A minibinder against a peroxide stress response regulator from Aerococcus

The surface that the binder covers combines part of a helix near the target's N terminus with loops farther along the chain, where aromatic side chains lie among polar and charged ones. The target is a Fur family transcriptional regulator, and the binder is a helical protein of 86 residues. All structures and binding effects described here are model predictions, not laboratory findings.

Target sequence: MMKASPSVLAEHLDNNIEKLRHLGVRITNQRRAILKYIIETKTHPTVEQIYQKLKPRFDELSLATVYNTINLLVKNGMIQELVYHDGAKHYDYLLENHYHLICEECGQIKDVFYPRLTEVEEVAKKQTGYQVYGHRLELYGLCPECQKKHQ

Starting binder sequence: SRERRFREGMAYLRELFARFDAAFEAGDASRSSFLYNDMLSFIRAYFKDDPEGKERAALEMKQLFKDTGSSILAEIGKKFAKALLQ

Backbone model:
């Protein structure tokens, strides 16, 4: 089940804080809150949206502090910058390197960790001359519960 | 010193790897993915101005994956190192 539980979200936050400390970044309460919000949100917020969301929780949070924290997180590879068609910049927490496994009998979906299979994209580019932007890959099979039904 | 900094970075990477290995063996895809990416991103940032240290770290991490004794993790370790060394 791919539901972000509090312990999973807390682990993501703790690991990113440890990474930042090892990179020499000072961790303030405001920076921690900004990172926590980005990890937990299911949207792609702008700097302004992050600021408005967090402003009530801090007496002296500035737009500049949010902007500088976001740039630091992008620079250190923790979030990515998305540029929308009209030039607005949005930000997304990087979560990748897994595939979906679907049980063909009951429809259960399970996540499987594996590094992105870029070699498939490389082969496609070599064989076709296409500029390849990505792939979708789903695995299919029979879950353990459905396997037991056939024994 | 450069060697001291390298050892400090590798100590942190070994801690991340232990957590990754545990998550992988438990089938925790989300935690495995996060820790895998965290190790890559850390090496890229920590050694951004030190290409020799980056290469050394990538190869040591590849060996950590191999030392688990899992052929699947050994293959993942090859992909990890390739992503850093191109």
């Amino acid at each position: 089940m791919m539901k972000a539980s509090p312990s999973v979200l807390a682990e993501h936050l703790d690991n990113n804080i440890e990474k930042l400390r090892h990179l020499g970044v000072r961790i303030t309460n405001q920076r921690r809150a900004i990172l926590k919000y980005i990890i937990e949100t299911k949207t792609h917020p702008t700097v302004e949206q992050i600021y408005q969301k967090l402003k009530p929780r801090f007496d002296e949070l500035s737009l500049a502090t949010v902007y500088n924290t976001i740039n630091l997180l992008v620079k250190n590879g923790m979030i990515q910058e998305l540029v929308y068609h009209d030039g607005a910049k949005h930000y997304d927490y990087l979560l990748e390197n897994h595939y979906h496994l679907i049980c063909e009998e009951c429809g259960q979906i399970k996540d499987v960790f594996y590094p992105r299979l870029t070699e498939v994209e490389e082969v496609a580019k070599k064989q076709t001359g296409y500029q390849v932007y990505g792939h979708r890959l789903e695995l299919y099979g029979l879950c353990p519960e459905c396997q037991k039904k056939h024994q | 010193s450069r060697e001291r900094r390298f050892r400090e970075g590798m100590a942190y990477l070994r801690e991340l790897f232990a957590r990754f290995d545990a998550a992988f063996e438990a089938g925790d895809a989300s935690r495995s993915s996060f820790l895998y990416n965290d190790m890559l991103s850390f090496i890229r940032a920590y050694f951004k101005d030190d290409p020799e240290g980056k290469e050394r770290a990538a190869l040591e991490m590849k060996q950590l994956f191999k030392d688990t004794g899992s052929s699947i993790l050994a293959e993942i370790g090859k992909k990890f190192a390739k992503a850093l060394l191109q």

At the outset, binder Phe20, Phe24, Ala29, Ser32, Tyr36 and Ile76 gather around target Phe113, while binder Lys79 forms a salt bridge with target Glu119. Edits always name binder residues, and each design is compared with the running best, initially this starting sequence.

The first design is Tyr12Phe+Ser33Leu+Asn37His. Tyr12, in helix 1, has no stable contact; in helix 2, Ser33 touches target Phe113 and hydrogen-bonds to the backbone of target Glu96, and Asn37 hydrogen-bonds to target Asn97. Predicted affinity rises, and all three edits are carried forward. In a shifted pose, Phe12 meets target Glu18 and His22, Leu33 lies against the target's Leu95 loop and Phe113, and His37 bonds to the backbone of target Leu94. Added nonpolar contact probably helps, though this design cannot apportion the credit.

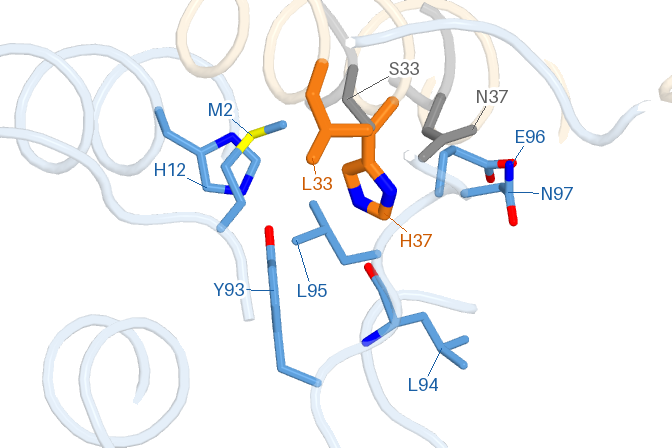
Ser33Leu and Asn37His beside target Tyr93 to Asn97, with old side chains gray, new ones orange and target residues blue. Only one of the repeated predictions is pictured each time, with dashes for its possible hydrogen bonds; only those that persist from model to model count as bonds in the text.

Arg31Glu reverses a charge in helix 2, where the arginine rests on target Val8 and pairs with target Glu11. The design comes out behind in the prediction. Glu31 only grazes target Lys3, and the binder's Arg19 also loses its salt bridge to Glu11. This acidic spot seems to prefer a positive partner.

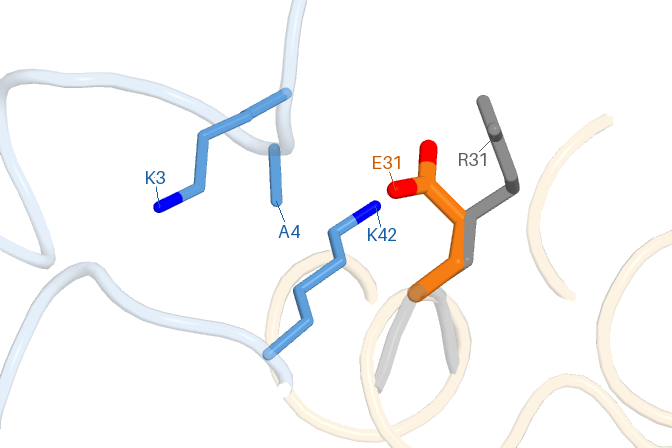
Arg31Glu with target Lys3, Ala4 and Lys42, the old binder laid onto the new pose.

Phe12Gln+Leu40Asn+Tyr46Ser replaces side chains that touch target Glu18 and His22, Glu96, and His22 and Leu23, respectively. Predicted affinity is lower. The pose moves and none of the polar replacements holds a contact, suggesting a collective loss of packing.

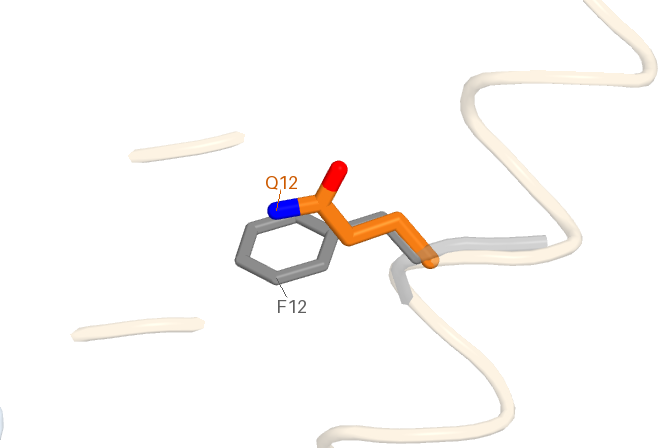
Phe12Gln, the old binder laid onto the new pose, with no target residue near enough to draw.

Phe34Tyr adds a hydroxyl to a helix 2 ring lodged among target Ala4, Val8, Leu9, His12 and Leu95. Predicted affinity is about the same, and Phe34 stays. Tyrosine keeps the same neighbours, its hydroxyl apparently adding little.

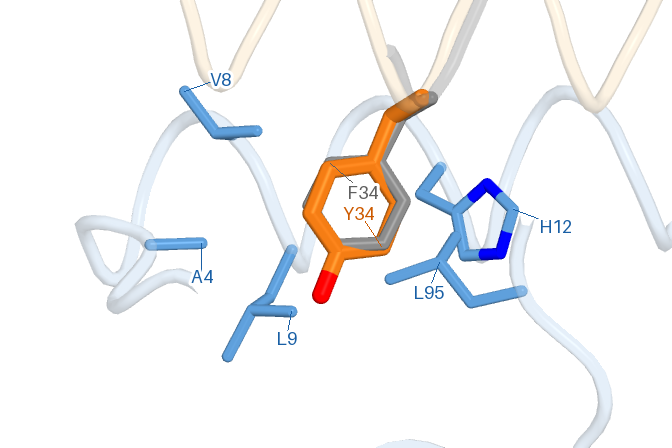
Phe34Tyr among target Ala4, Val8, Leu9, His12 and Leu95.

Leu16Tyr enlarges a helix 1 side chain that leans on target Asn15. Here predicted affinity falls sharply. The pose shifts, Tyr16 finds no lasting partner, and binder Phe12 and Arg19 lose contacts as well. The ring may be too bulky for helix 1 to sit as before.

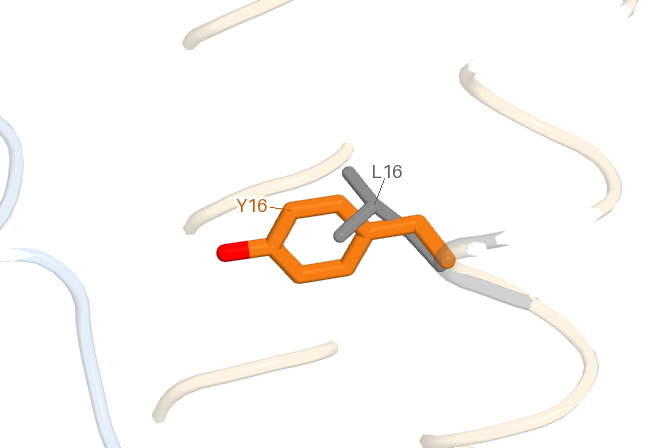
Leu16Tyr, the old binder laid onto the new pose, with no target residue in drawing range.

Arg19Lys+His37Lys+Lys79Phe alters three helices. Arg19 pairs with target Glu11 and hydrogen-bonds to target Asn15, His37 lies along target Leu94 to Glu96, and Lys79 touches target Tyr114, Pro115 and Glu119. The design comes out far behind in the prediction. No reliable placement of the binder emerges, so the loss cannot be traced to one edit, although phenylalanine cannot keep the Glu119 salt bridge.

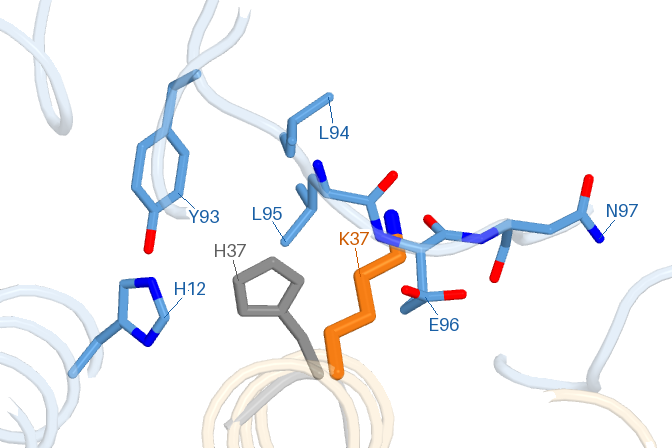
His37Lys near target His12 and Tyr93 to Asn97, the variant laid onto the earlier design's pose.

Phe42Tyr concerns a helix 2 ring that rests against target Lys19 and His22. The prediction is essentially level, and the edit is not kept. Tyr42 preserves the packing and adds a hydrogen bond to His22, whose benefit may be offset by the cost of taking polar groups out of water.

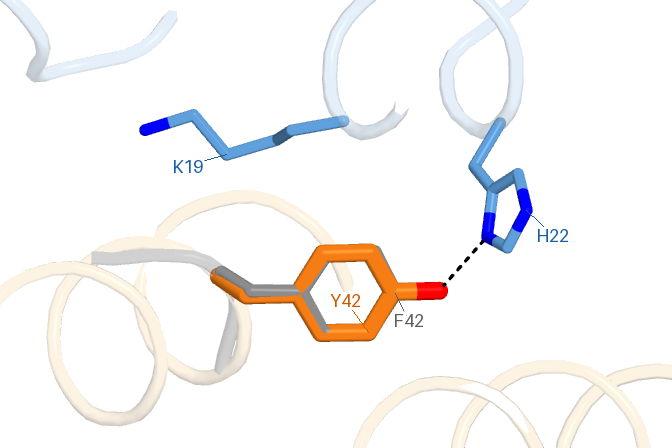
Phe42Tyr beside target Lys19 and His22.

Ser30Glu lengthens a helix 2 residue that touches target Met2 and Ala4. Predicted affinity hardly moves, so serine remains. Glu30 bonds to the backbone of target Ala4 and Ser5 and reaches Val8 but leaves Met2, apparently an even exchange.

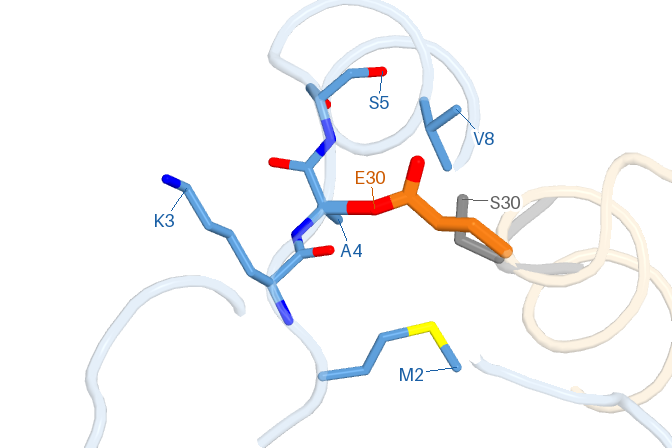
Ser30Glu with target Met2 to Ser5 and Val8.

Arg19Gln removes the helix 1 charge that pairs with target Glu11, on a side chain also bonded to target Asn15. Predicted affinity falls. Gln19 keeps neither contact, and binder Asp38 loses its own bond to Asn15. A shorter, neutral side chain seems poorly suited to this acidic face.

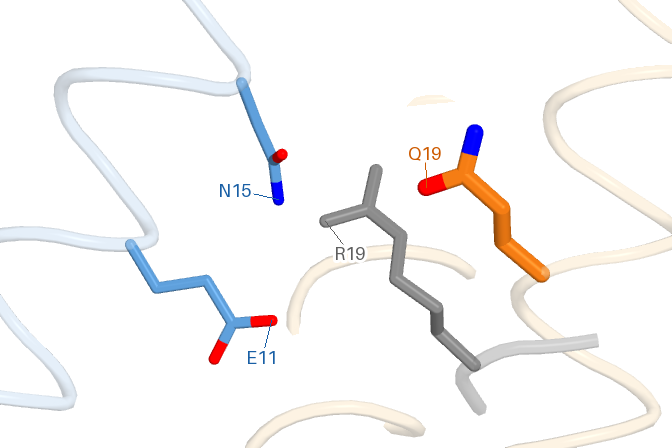
Arg19Gln with target Glu11 and Asn15.

Tyr46Gln exchanges the helix 2 ring that covers target His22 and Leu23 for an amide. The design is inferior by the computed score. Gln46 merely brushes Leu23, and binder Leu16 and Arg19 lose contacts too. Together with the earlier serine, this suggests that the patch favors a broad ring.

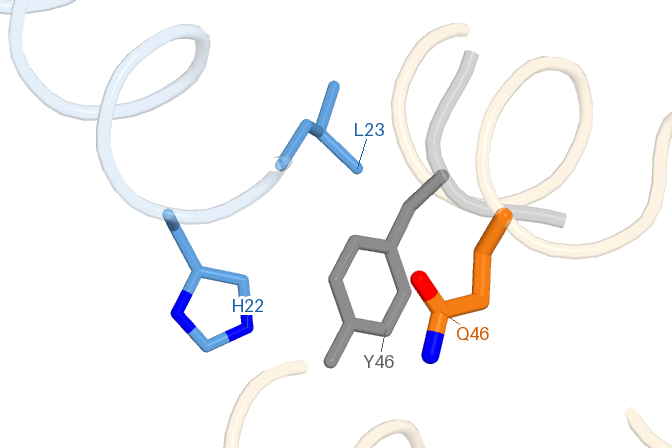
Tyr46Gln beside target His22 and Leu23.

Lys48Asp reverses the charge of a binder loop residue in faint contact with target Lys75. Predicted affinity is lower. Opposite charges might be expected to attract, but Asp48 forms no lasting contact, and the interface offers no clear explanation.

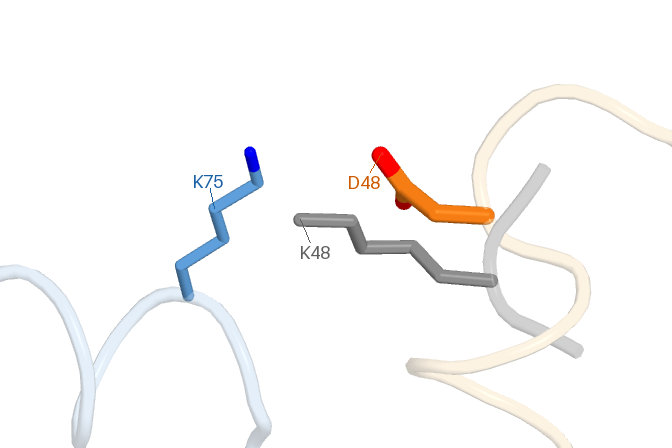
Lys48Asp with target Lys75.

Phe34His puts a smaller, polar ring in place of the one among target Ala4, Val8, Leu9, His12 and Leu95. The design comes out ahead in the prediction and becomes the running best. His34 leaves the first three of these and sits against target His12, Tyr93 and Leu95. Meanwhile binder Phe12 gains target Lys19, binder Leu33 gains target Asn97, and binder Arg19 switches from target Glu11 to Glu18. The compact ring may let helix 2 settle better against the loop.

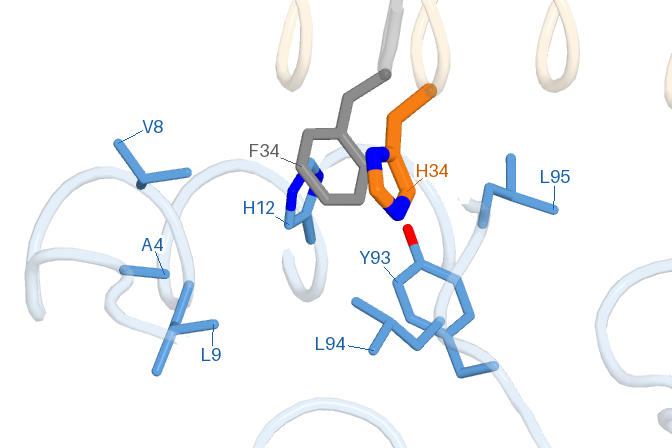
Phe34His with target Ala4, Val8, Leu9, His12 and Tyr93 to Leu95.

Ile43Thr changes a helix 2 residue with no regular target contact. Predicted affinity falls. Thr43 makes none either, but binder Leu33 and His37 both lose target Leu95. The effect is presumably indirect, perhaps through the binder's internal packing.

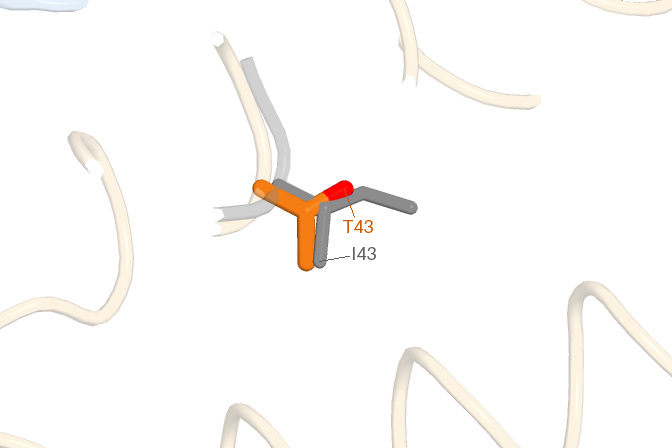
Ile43Thr, with no target residue close enough to draw.

Phe12Asp substitutes a short acid for the ring now lying across target Glu18, Lys19 and His22. Predicted affinity is much lower. Asp12 holds no contact, the pose changes, and binder Arg19 and Arg31 lose their salt bridges. Lost nonpolar surface is a likely cause, possibly compounded by repulsion from Glu18.

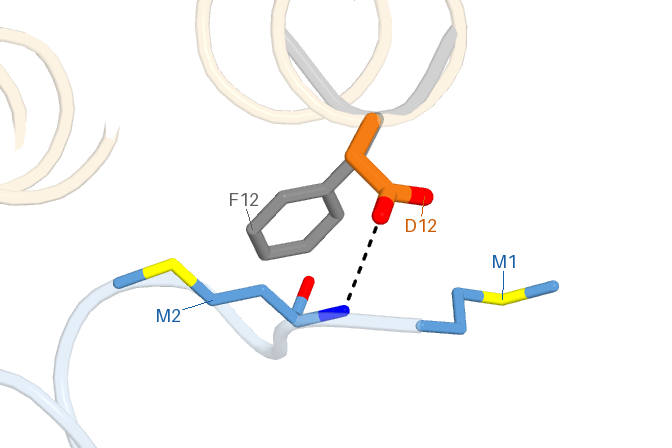
Phe12Asp with target Met1 and Met2, the old binder laid onto the new pose.

Phe12Gln+Leu33Arg+Lys79Phe edits that same ring, the leucine against target Leu95 to Asn97 and Phe113, and the lysine at target Tyr114, Pro115 and Glu119. The design is far inferior by the computed score, and its binding position is uncertain. Both designs containing Phe79 end this way, which casts suspicion on that edit without isolating it.

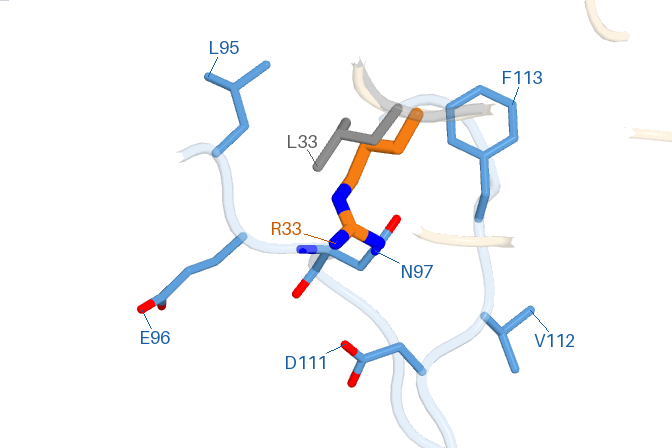
Leu33Arg near target Leu95 to Asn97 and Asp111 to Phe113, the variant laid onto the earlier design's pose.

Leu33Phe, on its own, replaces the leucine between the target's Leu95 loop and Phe113. It comes out behind in the prediction. Phe33 keeps those partners and adds target Leu94, but binder His34 and His37 lose target Leu95, and binder Tyr46 loses target His22. The rigid ring seems to gain its contact at its neighbours' expense.

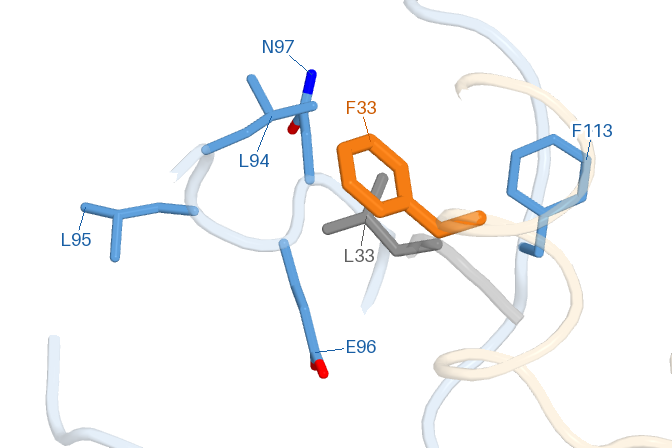
Leu33Phe with target Leu94 to Asn97 and Phe113.

Arg19Lys is next made singly, at a point where the arginine bonds to target Asn15 and pairs with target Glu18. Predicted affinity is higher, and the edit joins the running best. The binder's Lys19 keeps the Asn15 bond and lies against target Glu11; binder Leu16 regains Asn15, and binder His34 bonds to the backbone of target Leu95. Lysine may fit better because it retains the charge that glutamine lacked in a slimmer group than arginine's. The earlier triple edit containing it thus probably suffered from its other changes.

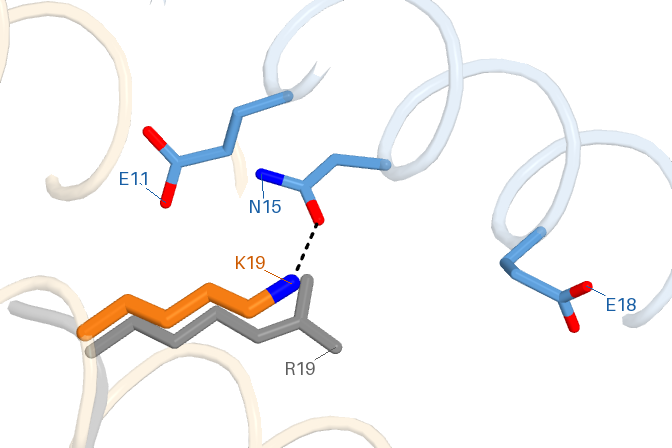
Arg19Lys with target Glu11, Asn15 and Glu18.

His34Tyr replaces the ring that now touches target His12 and Tyr93 to Leu95 and holds that backbone bond. Predicted affinity falls steeply. Tyr34 returns to the site by target Ala4, Val8 and Leu9, and the bonds to target Leu95, Asn15 and Asn97 disappear. Tyrosine matched phenylalanine earlier, but neither large ring seems able to reproduce histidine's fit against the loop.

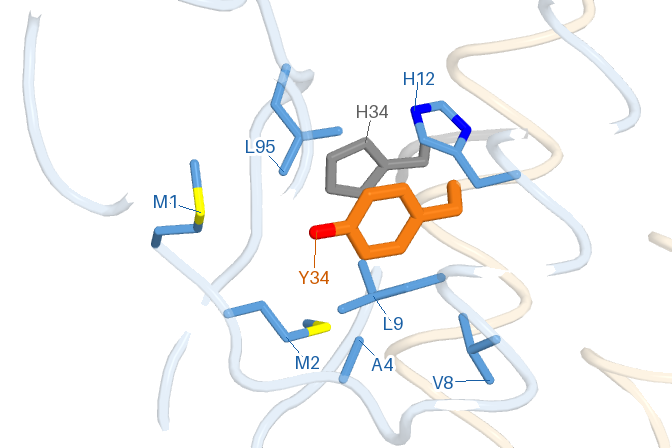
His34Tyr with target Met1, Met2, Ala4, Val8, Leu9, His12 and Leu95.

Phe12Tyr restores the original hydroxyl to the ring on target Glu18, Lys19 and His22. The design comes out far behind in the prediction. Tyr12 has no stable contact, as at the start, and binder Leu16 and Lys19 let go of target Asn15. The hydroxyl may be hard to accommodate here, which suggests that Tyr12Phe contributed to the first gain.

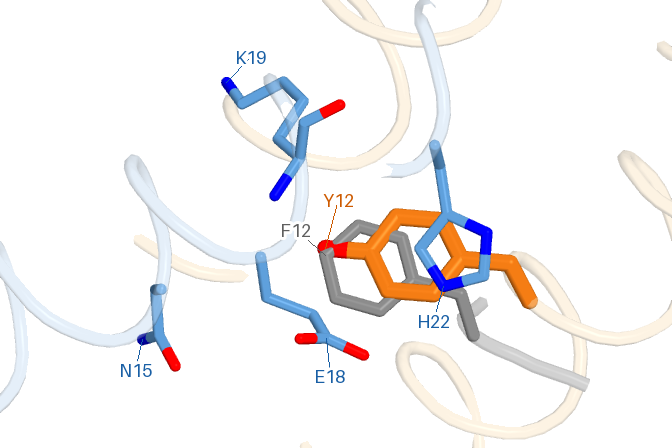
Phe12Tyr with target Asn15, Glu18, Lys19 and His22.

The best design overall carries Tyr12Phe+Arg19Lys+Ser33Leu+Phe34His+Asn37His. Its predicted affinity is much higher than that of the start, and its interface is modelled with confidence.

Final binder sequence: SRERRFREGMAFLRELFAKFDAAFEAGDASRSLHLYHDMLSFIRAYFKDDPEGKERAALEMKQLFKDTGSSILAEIGKKFAKALLQ

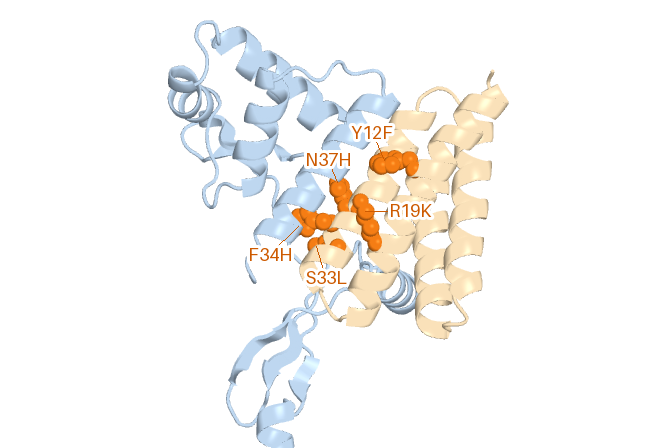
The final complex, target pale blue and binder pale orange, with side chains that differ from the start as orange spheres.

The predictions favor a binder that joins the target's N-terminal helix to its loops. On the helix, they favor phenylalanine at binder position 12 against target Glu18, Lys19 and His22, aromatic rings at 42 and 46 by target His22, and leucine at 16 by target Asn15. Target Glu11 is best met by positive side chains, lysine at binder position 19 and arginine at 31. Against the target's Tyr93 to Asn97 loop, the preferred binder residues are leucine at 33 and histidine at 34. His37 beside them, the binder's cluster around target Phe113 and its Lys79 bridge to target Glu119 belong to the best design but are not tested singly.

The predictions disfavor polar groups at binder position 12, even a single hydroxyl, as well as bulkier rings at 16, 33 and 34, a neutral amide at 19 or 46, and an acid at 31. Binder Ile43 and Lys48 also appear worth keeping despite little direct contact, whereas extra hydrogen bonds from positions 30 and 42 bring no predicted gain.